The binder covers a patch formed by two helices of the target, the loops that follow them and a nearby stretch of strand rich in basic side chains. The target is an Enterococcus protein of the precorrin-2 dehydrogenase/sirohydrochlorin ferrochelatase family. All structures here are models, and every effect on binding is calculated rather than measured.

Target sequence: MYPVLIEISHLQVLVVGGGRIASRKLTELIAAGSRPVVIAPKVSEKIREWADAGLVTLKQRDFCSGDTEAFDMVFIATDQPKVNDAVFSELRPGQLVNDTTVASRGNFMNLALVKKRAGTVGITTFGTDPATAKHWKEKINRLLADD

Starting design, a 94-residue minibinder: QTFSEFLEESGGDPKEAFRKFLEYLKEELEEAKEEGVSERELKRLKRRYYLLEAIYEAVKDYDDDVVEEYAERFERLDREYDEELEEEEEEEEQ

Here is the predicted structure of the unmutated complex.
Amino acid sequence: MYPVLIEISHLQVLVVGGGRIASRKLTELIAAGSRPVVIAPKVSEKIREWADAGLVTLKQRDFCSGDTEAFDMVFIATDQPKVNDAVFSELRPGQLVNDTTVASRGNFMNLALVKKRAGTVGITTFGTDPATAKHWKEKINRLLADD
Amino acid sequence: QTFSEFLEESGGDPKEAFRKFLEYLKEELEEAKEEGVSERELKRLKRRYYLLEAIYEAVKDYDDDVVEEYAERFERLDREYDEELEEEEEEEEQ
């Protein structure tokens, strides 16, 4: 893993899924200035509202082969393992993929963040121990309270 | 009304200013629904509200200085999205 910050507002971003996990990822993406495409046969009311507002582009249908081709960054966020496997299997080496259902399968991950006036500290346990990552975030946040 | 005006009304408290701004945009959206404004204007008001809401969720647990930085992000994104909407209107009228 090579740690980087990526400006995503100009990337083509796909989220496959329409439930609670997808909604949380979309909140983060929208706040970062992304307007993702969402593909899912069923979506939460929040995702519908975002689509009506023009903050996402909603394709309310099943995932189909080839749907990932135009995208730089793909989030796999369904509760259907066969769909998740199909999405993952068609990705090319140059595409960024985060699999919210199988943490070891993606090629990038989100970090827990401590943001301060002077900068940001990124924290990860590589998806293996979320409780430890949360505890580290709290400790580091307190340690840097004056910064 | 702008974030800076809400900041002044909030005694310089950015998180309170964000909450007041969210409430203002929510009320504006609800009023617009009752008045039956155009689809384009309703979309613009929904976008402003949901964008600010998403940004607030990202920053509500951070220090005040970070909250102010993200208010600048909202204003930048809102301006960019308004410009895109105005360009779409001009193209449709041609």
């Amino acid at each position: 893993m090579y740690p980087v910050l990526i400006e995503i507002s100009h990337l083509q971003v796909l989220v496959v899924g329409g439930g609670r996990i997808a909604s949380r990822k979309l909140t983060e993406l929208i706040a970062a200035g992304s307007r993702p495409v969402v593909i899912a046969p069923k979506v939460s009311e929040k995702i519908r509202e975002w689509a009506d507002a023009g903050l996402v582009t909603l394709k309310q249908r099943d995932f189909c082969s080839g749907d990932t081709e135009a995208f730089d960054m793909v989030f796999i966020a369904t509760d259907q393992p066969k769909v998740n496997d199909a999405v993952f299997s068609e990705l090319r080496p140059g595409q960024l993929v985060n699999d919210t259902t199988v943490a070891s399968r993606g090629n990038f991950m989100n970090l827990a963040l401590v943001k301060k006036r002077a900068g940001t500290v990124g924290i990860t346990t590589f998806g293996t121990d979320p409780a430890t990552a949360k505890h580290w975030k709290e400790k580091i946040n307190r340690l840097l309270a004056d910064d | 009304q702008t974030f800076s005006e809400f900041l002044e009304e909030s005694g310089g408290d950015p998180k309170e200013a964000f909450r007041k701004f969210l409430e203002y945009l929510k009320e504006e959206l609800e009023e617009a629904k009752e008045e039956g404004v155009s689809e384009r204007e309703l979309k613009r008001l929904k976008r402003r509200y949901y964008l600010l809401e998403a940004i607030y969720e990202a920053v509500k647990d951070y220090d005040d200085d970070v909250v102010e930085e993200y208010a600048e992000r909202f204003e930048r994104l809102d301006r960019e999205y308004d410009e895109e909407l105005e360009e779409e209107e001009e193209e449709e009228e041609q």

Binder helix 3 lies across target residues I30, A31 and K46 to L55. The following loop and helix 4 meet K115 to R117, then G33 and R35. Throughout, names such as K46 belong to the target, while binder residues go by position. Each candidate is compared with the parent sequence, the best design so far.

The first candidate swaps Y to H at position 50 and L to W at position 51. The tyrosine hydrogen-bonds to E49 and rests against E49 and W50, while the leucine only grazes I30 and L55. Predicted binding is reduced. The tryptophan reaches I30, R35 and L55, but the histidine keeps only the E49 packing, and contacts with A31, G33 and A53 drop away elsewhere. The added bulk may shift the helices.

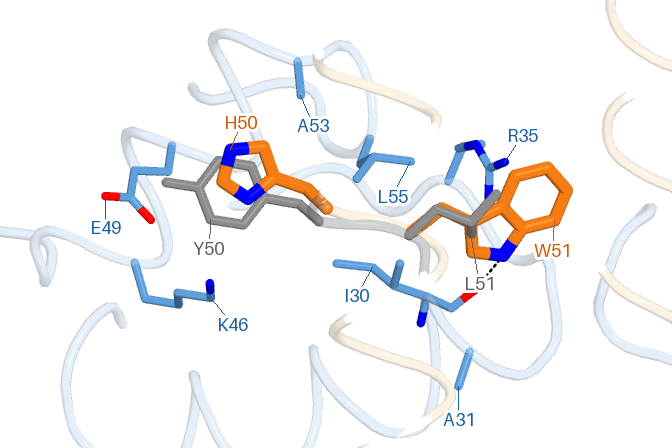
Y to H at position 50 and L to W at position 51 near target I30, E49 and L55, with old side chains gray, new ones orange and target residues blue. Dashes in these pictures mark polar contacts in a single prediction; the text goes by what most predictions agree on, which may be fewer bonds.

Next come R to F at position 47, Y to H at position 50 and R to M at position 73. The arginines lie against A53 and L55 and hydrogen-bond to the A31 backbone, respectively, and the tyrosine engages E49 and W50. Expected affinity falls sharply. The phenylalanine holds only L55, the histidine touches E49 and A53, and the methionine rests on A31. Losing the hydrogen bonds to both E49 and A31 probably contributes.

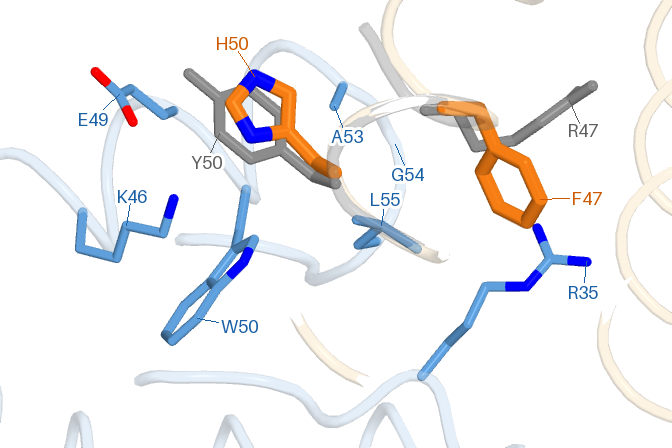
Y to H at position 50 and R to F at position 47, with target E49, W50, A53 and L55.

Another candidate combines R to M at position 47, I to H at position 55 and D to E at position 65. The originals contact A53 and L55, A31, and R117, in that order. Predicted binding is essentially unchanged. The methionine adds G54, the glutamate preserves the R117 salt bridge, and the histidine hydrogen-bonds to the A31 backbone as position 73 lets go. These look like even trades, and the parent sequence stays.

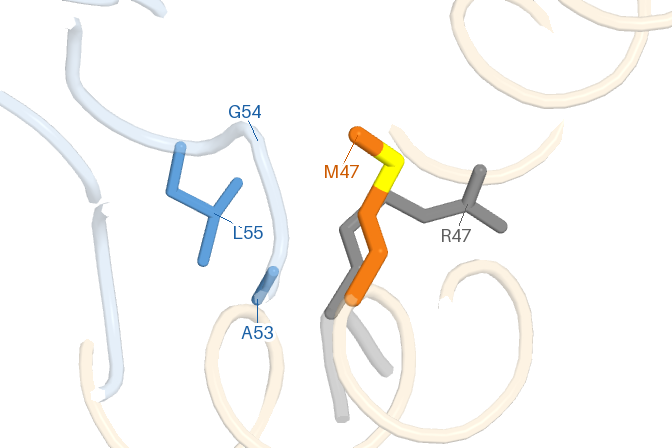
R to M at position 47 beside target A53, G54 and L55.

E to K at position 8 and V to Q at position 67 involve residues with no lasting hold on the target. The pair is expected to enhance affinity, and both swaps enter the parent sequence. Neither new residue touches the target steadily, so direct contacts do not explain the gain.

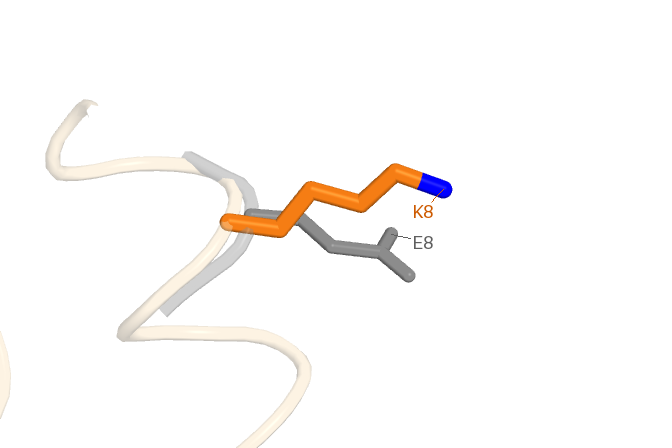
E to K at position 8, with no target residue near enough to draw.

Now take V to Y at position 66 and Y to E at position 81. The valine sits against K115 and K116. The old tyrosine lies on R35 and, in this parent sequence, hydrogen-bonds to the G33 backbone. Predicted binding is greatly reduced. Position 66 loses K116, and the glutamate makes only a salt bridge to R35. An exposed ion pair may be poor compensation for the lost packing and hydrogen bond.

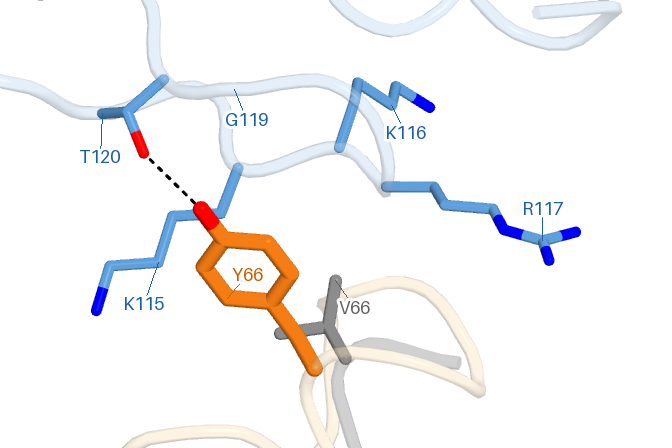
V to Y at position 66 near target K115, K116 and R117.

The next swaps are E to D at position 57, Y to S at position 62 and D to A at position 63. The glutamate brushes T27, the tyrosine leans on K115 and the aspartate pairs with K116. The model expects lower affinity. Position 57 remains marginal and both loop residues lose contact, which suggests that the loop's hold on the lysines matters.

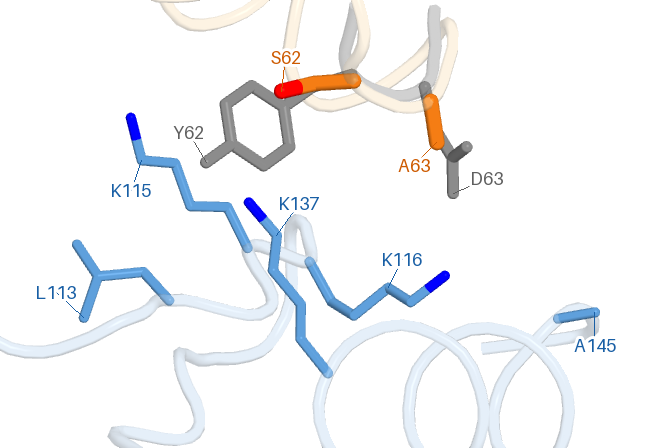
Y to S at position 62 and D to A at position 63, with target K115 and K116.

R to S at position 47, E to R at position 53 and D to K at position 65 replace the packing on A53 and L55 and the salt bridges to K46 and R117. A large loss of binding is predicted. The serine scarcely reaches the surface, and the new arginine pairs with E49 instead. The lysine puts positive charge beside R117, so repulsion plausibly compounds the thinner packing.

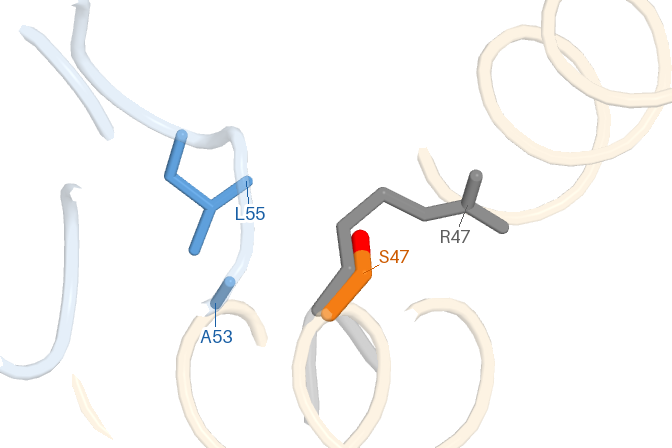
R to S at position 47 beside target A53 and L55.

In the following candidate, Y to S at position 62 comes with D to N at position 65 and R to V at position 73. These sites contact K115, R117 and the A31 backbone, respectively. Predicted binding is reduced. The serine disengages, the asparagine touches R117 without a salt bridge, and the valine hardly meets A31. The cost may be spread over all three.

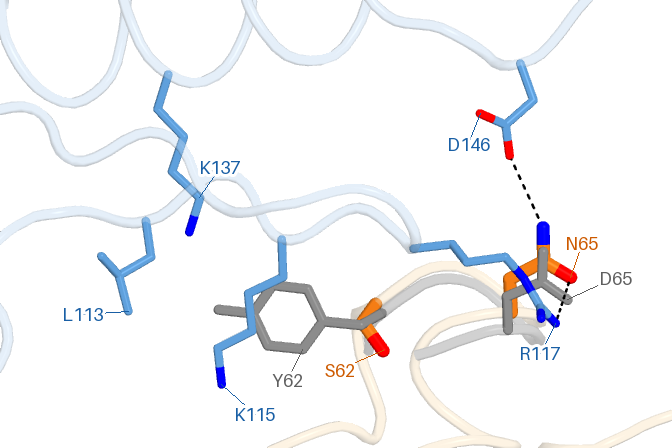
D to N at position 65 and Y to S at position 62, with target K115 and R117.

Helix 4 then receives D to M at position 65, R to N at position 73 and Y to M at position 81. The aspartate pairs with R117, the arginine bonds to A31, and the tyrosine holds G33 and R35. This is expected to reduce affinity markedly. The methionines lie against R117 and against R35 and L55, while the asparagine makes no stable contact. Nonpolar packing apparently cannot replace these polar links.

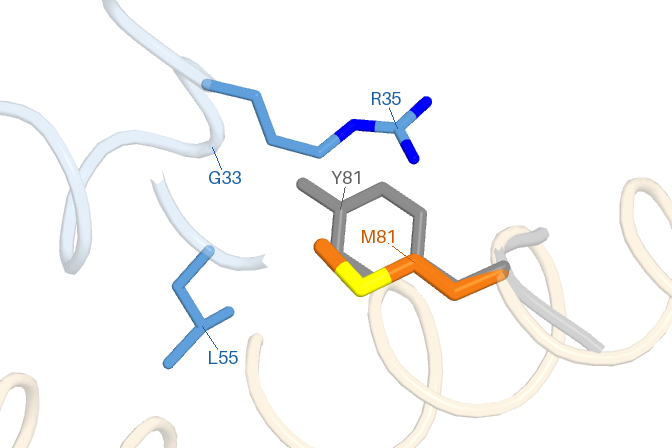
Y to M at position 81 near target G33, R35 and L55.

R to D at position 73 and L to G at position 77 alter the hydrogen bond donor to A31 and the side chain covering G33. Predicted binding drops steeply. Neither replacement stays in contact, and position 81 also releases G33 and R35. Aspartate cannot donate to a backbone carbonyl and glycine tends to destabilize helices, so this stretch probably loosens.

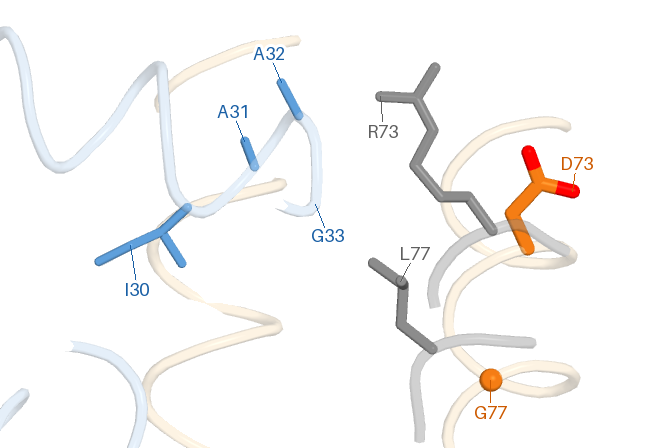
R to D at position 73 and L to G at position 77, facing target I30 to G33.

On helix 3, K to R at position 46 accompanies A to P at position 58. The lysine rests on A53, and the alanine just skims A31. Affinity is expected to decline. The arginine adds D52 and the proline still skims A31, so the contacts show no cause. Proline, which lacks a backbone NH, may distort the helix.

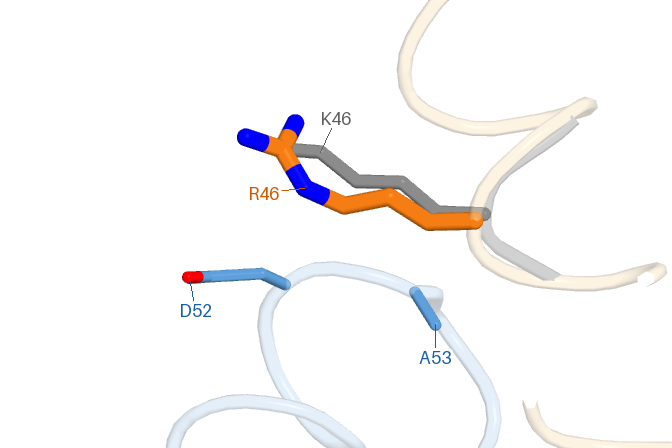
K to R at position 46 beside target D52 and A53.

Consider A to R at position 54 with E to D at position 84. The alanine sits on I30, and the glutamate forms a salt bridge with R35. Here predicted binding is strongly reduced. The aspartate keeps its bridge, and the arginine gains W50 and a hydrogen bond to T27. However, it approaches K46, which loses its salt bridge to position 53, making crowding and repulsion the likely problems.

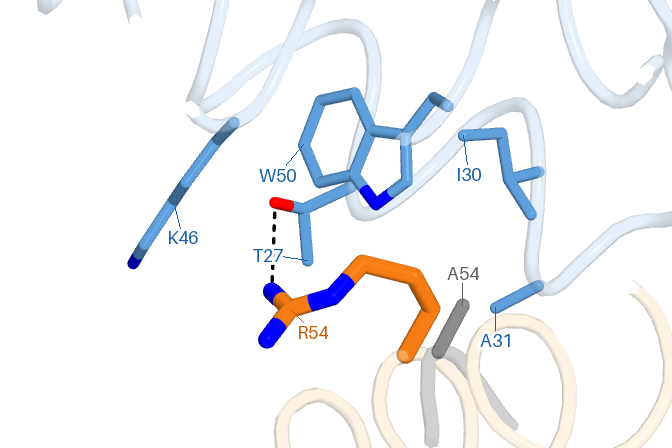
A to R at position 54 among target T27, I30, K46 and W50.

Another set is A to M at position 58, Y to E at position 62 and D to E at position 65. The old residues skim A31, lean on K115 and pair with R117, respectively. Predicted binding is improved, and all three swaps join the parent sequence. The methionine lies across E28 and A31, and its backbone hydrogen-bonds to K115. Position 62 adds a salt bridge to that lysine. These gains seem to outweigh the loss of the R117 bridge and of a hydrogen bond from position 70 to K115.

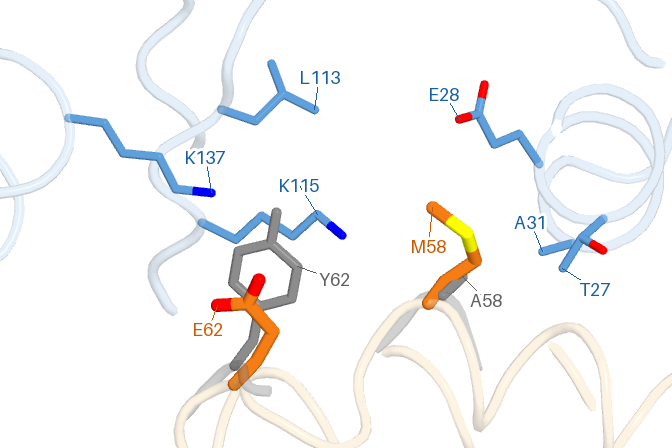
A to M at position 58 and Y to E at position 62, with target E28, A31 and K115.

R to M at position 47, A to I at position 54 and D to E at position 63 change the residues on A53 and L55, on I30, and on K116. They are expected to reduce affinity. The methionine adds G54, the glutamate keeps the K116 bridge, and the isoleucine spreads onto T27, A31 and W50, though position 81 loses its G33 hydrogen bond. Bulk at position 54 is again a suspect.

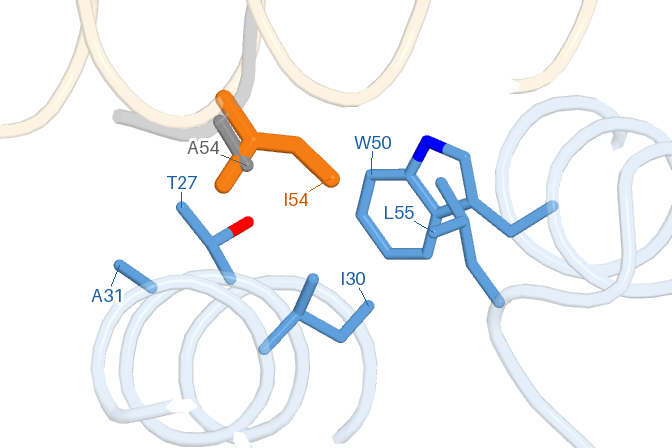
A to I at position 54 among target T27, I30, A31 and W50.

S to A at position 4, away from the interface, is paired with I to F at position 55, which rests on A31. Predicted binding is much reduced. The alanine remains out of contact and the phenylalanine still touches A31, but position 54 leaves I30, position 62 loses its salt bridge and position 73 its hydrogen bond. The large ring may wedge the surfaces apart.

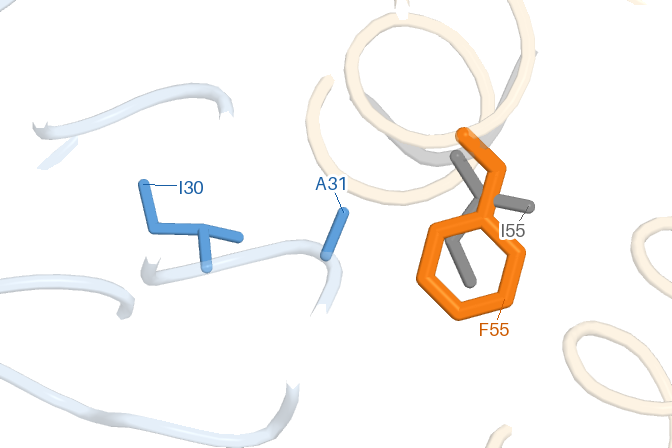
I to F at position 55 beside target I30 and A31.

A further candidate carries R to M at position 47, E to Y at position 62 and R to Q at position 73. The originals cover A53 and L55, pair with K115 and bond to A31, respectively. The computed affinity is lower. The methionine trades A53 for G54, and the glutamine retains the A31 bond. K115 regains its hydrogen bond to position 70 but loses its salt bridge and its backbone bond to position 58, probably a poor exchange.

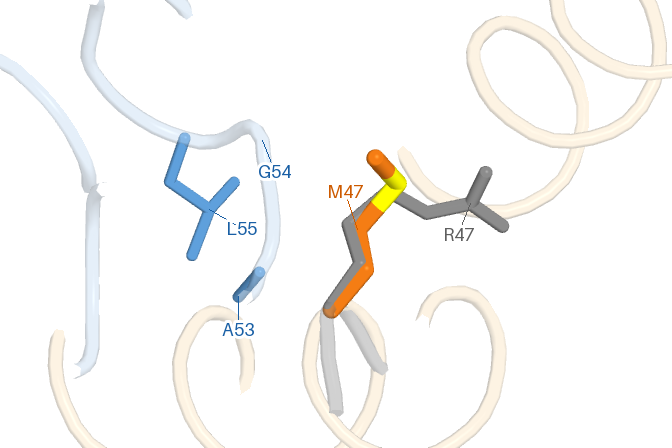
R to M at position 47, with target A53, G54 and L55.

M to E at position 58 and E to D at position 62 affect the packing on E28 and A31 and the links to K115. Predicted binding holds about level, so the parent sequence stands. Those contacts all survive, and the glutamate's new salt bridge to R24 may be offset by its closeness to E28.

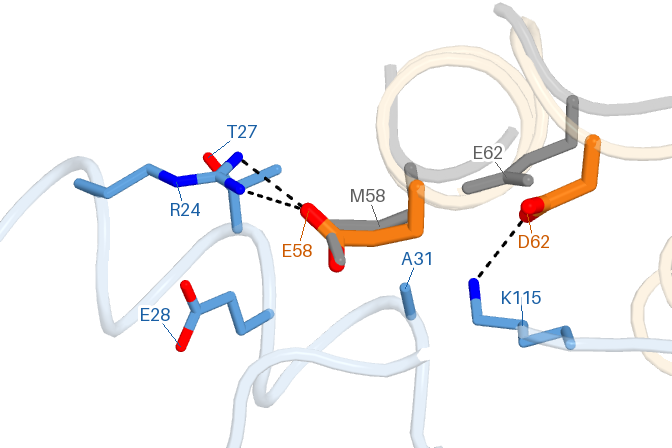
M to E at position 58 and E to D at position 62, with target R24, E28 and K115.

Y to F at position 50, L to A at position 51 and L to F at position 77 replace the hydrogen bond partner of E49, a slight contact with I30 and L55, and the cover on G33. Expected affinity is far lower. Position 50 keeps its packing but cannot bond to E49, the alanine meets L55, and position 77 disengages. Hydrogen bonds to A31 and G33 also vanish, suggesting that helix 4 sits less well.

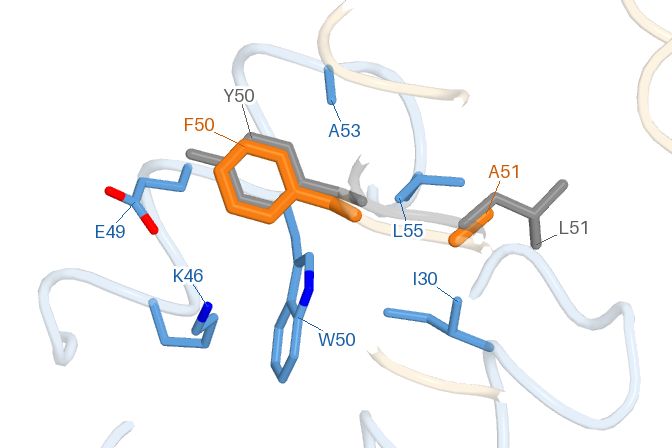
Y to F at position 50 and L to A at position 51, with target I30, E49, W50 and L55.

The best design has a confidently modelled interface and better predicted binding than the start. It carries E to K at position 8, V to Q at position 67, A to M at position 58, Y to E at position 62 and D to E at position 65.

Final sequence: QTFSEFLKESGGDPKEAFRKFLEYLKEELEEAKEEGVSERELKRLKRRYYLLEAIYEMVKDEDDEVQEEYAERFERLDREYDEELEEEEEEEEQ

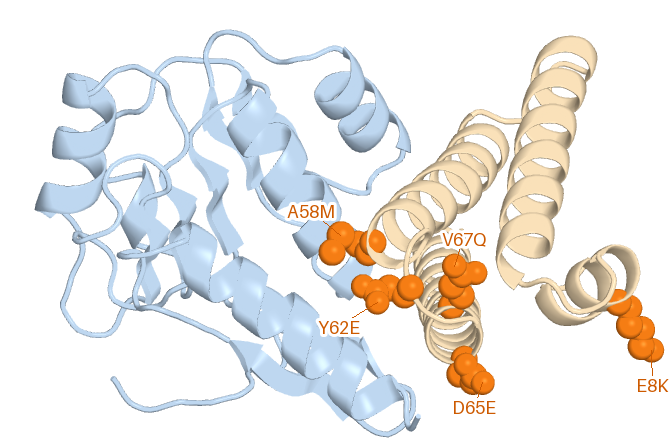
The final complex, with the target pale blue, the binder pale orange and side chains that differ from the start shown as orange spheres.

Because the swaps come in groups, preferences at single positions remain inferences. On helix 3, the predictions favor a long side chain at position 47 over L55, tyrosine at 50 for E49 and W50, an acid at 53 for K46, alanine at 54 against I30, and methionine or glutamate at 58 reaching A31. Toward K115 to R117, they favor acids at 62, 63 and 65, with a compact valine at 66. Along helix 4, they favor arginine at 73 for the A31 backbone, leucine at 77 over G33, tyrosine at 81 for G33 and R35, and an acid at 84 for R35. They disfavor extra bulk at 54, phenylalanine at 55, positive charge near K46 or R117, and glycine or proline within the contact helices.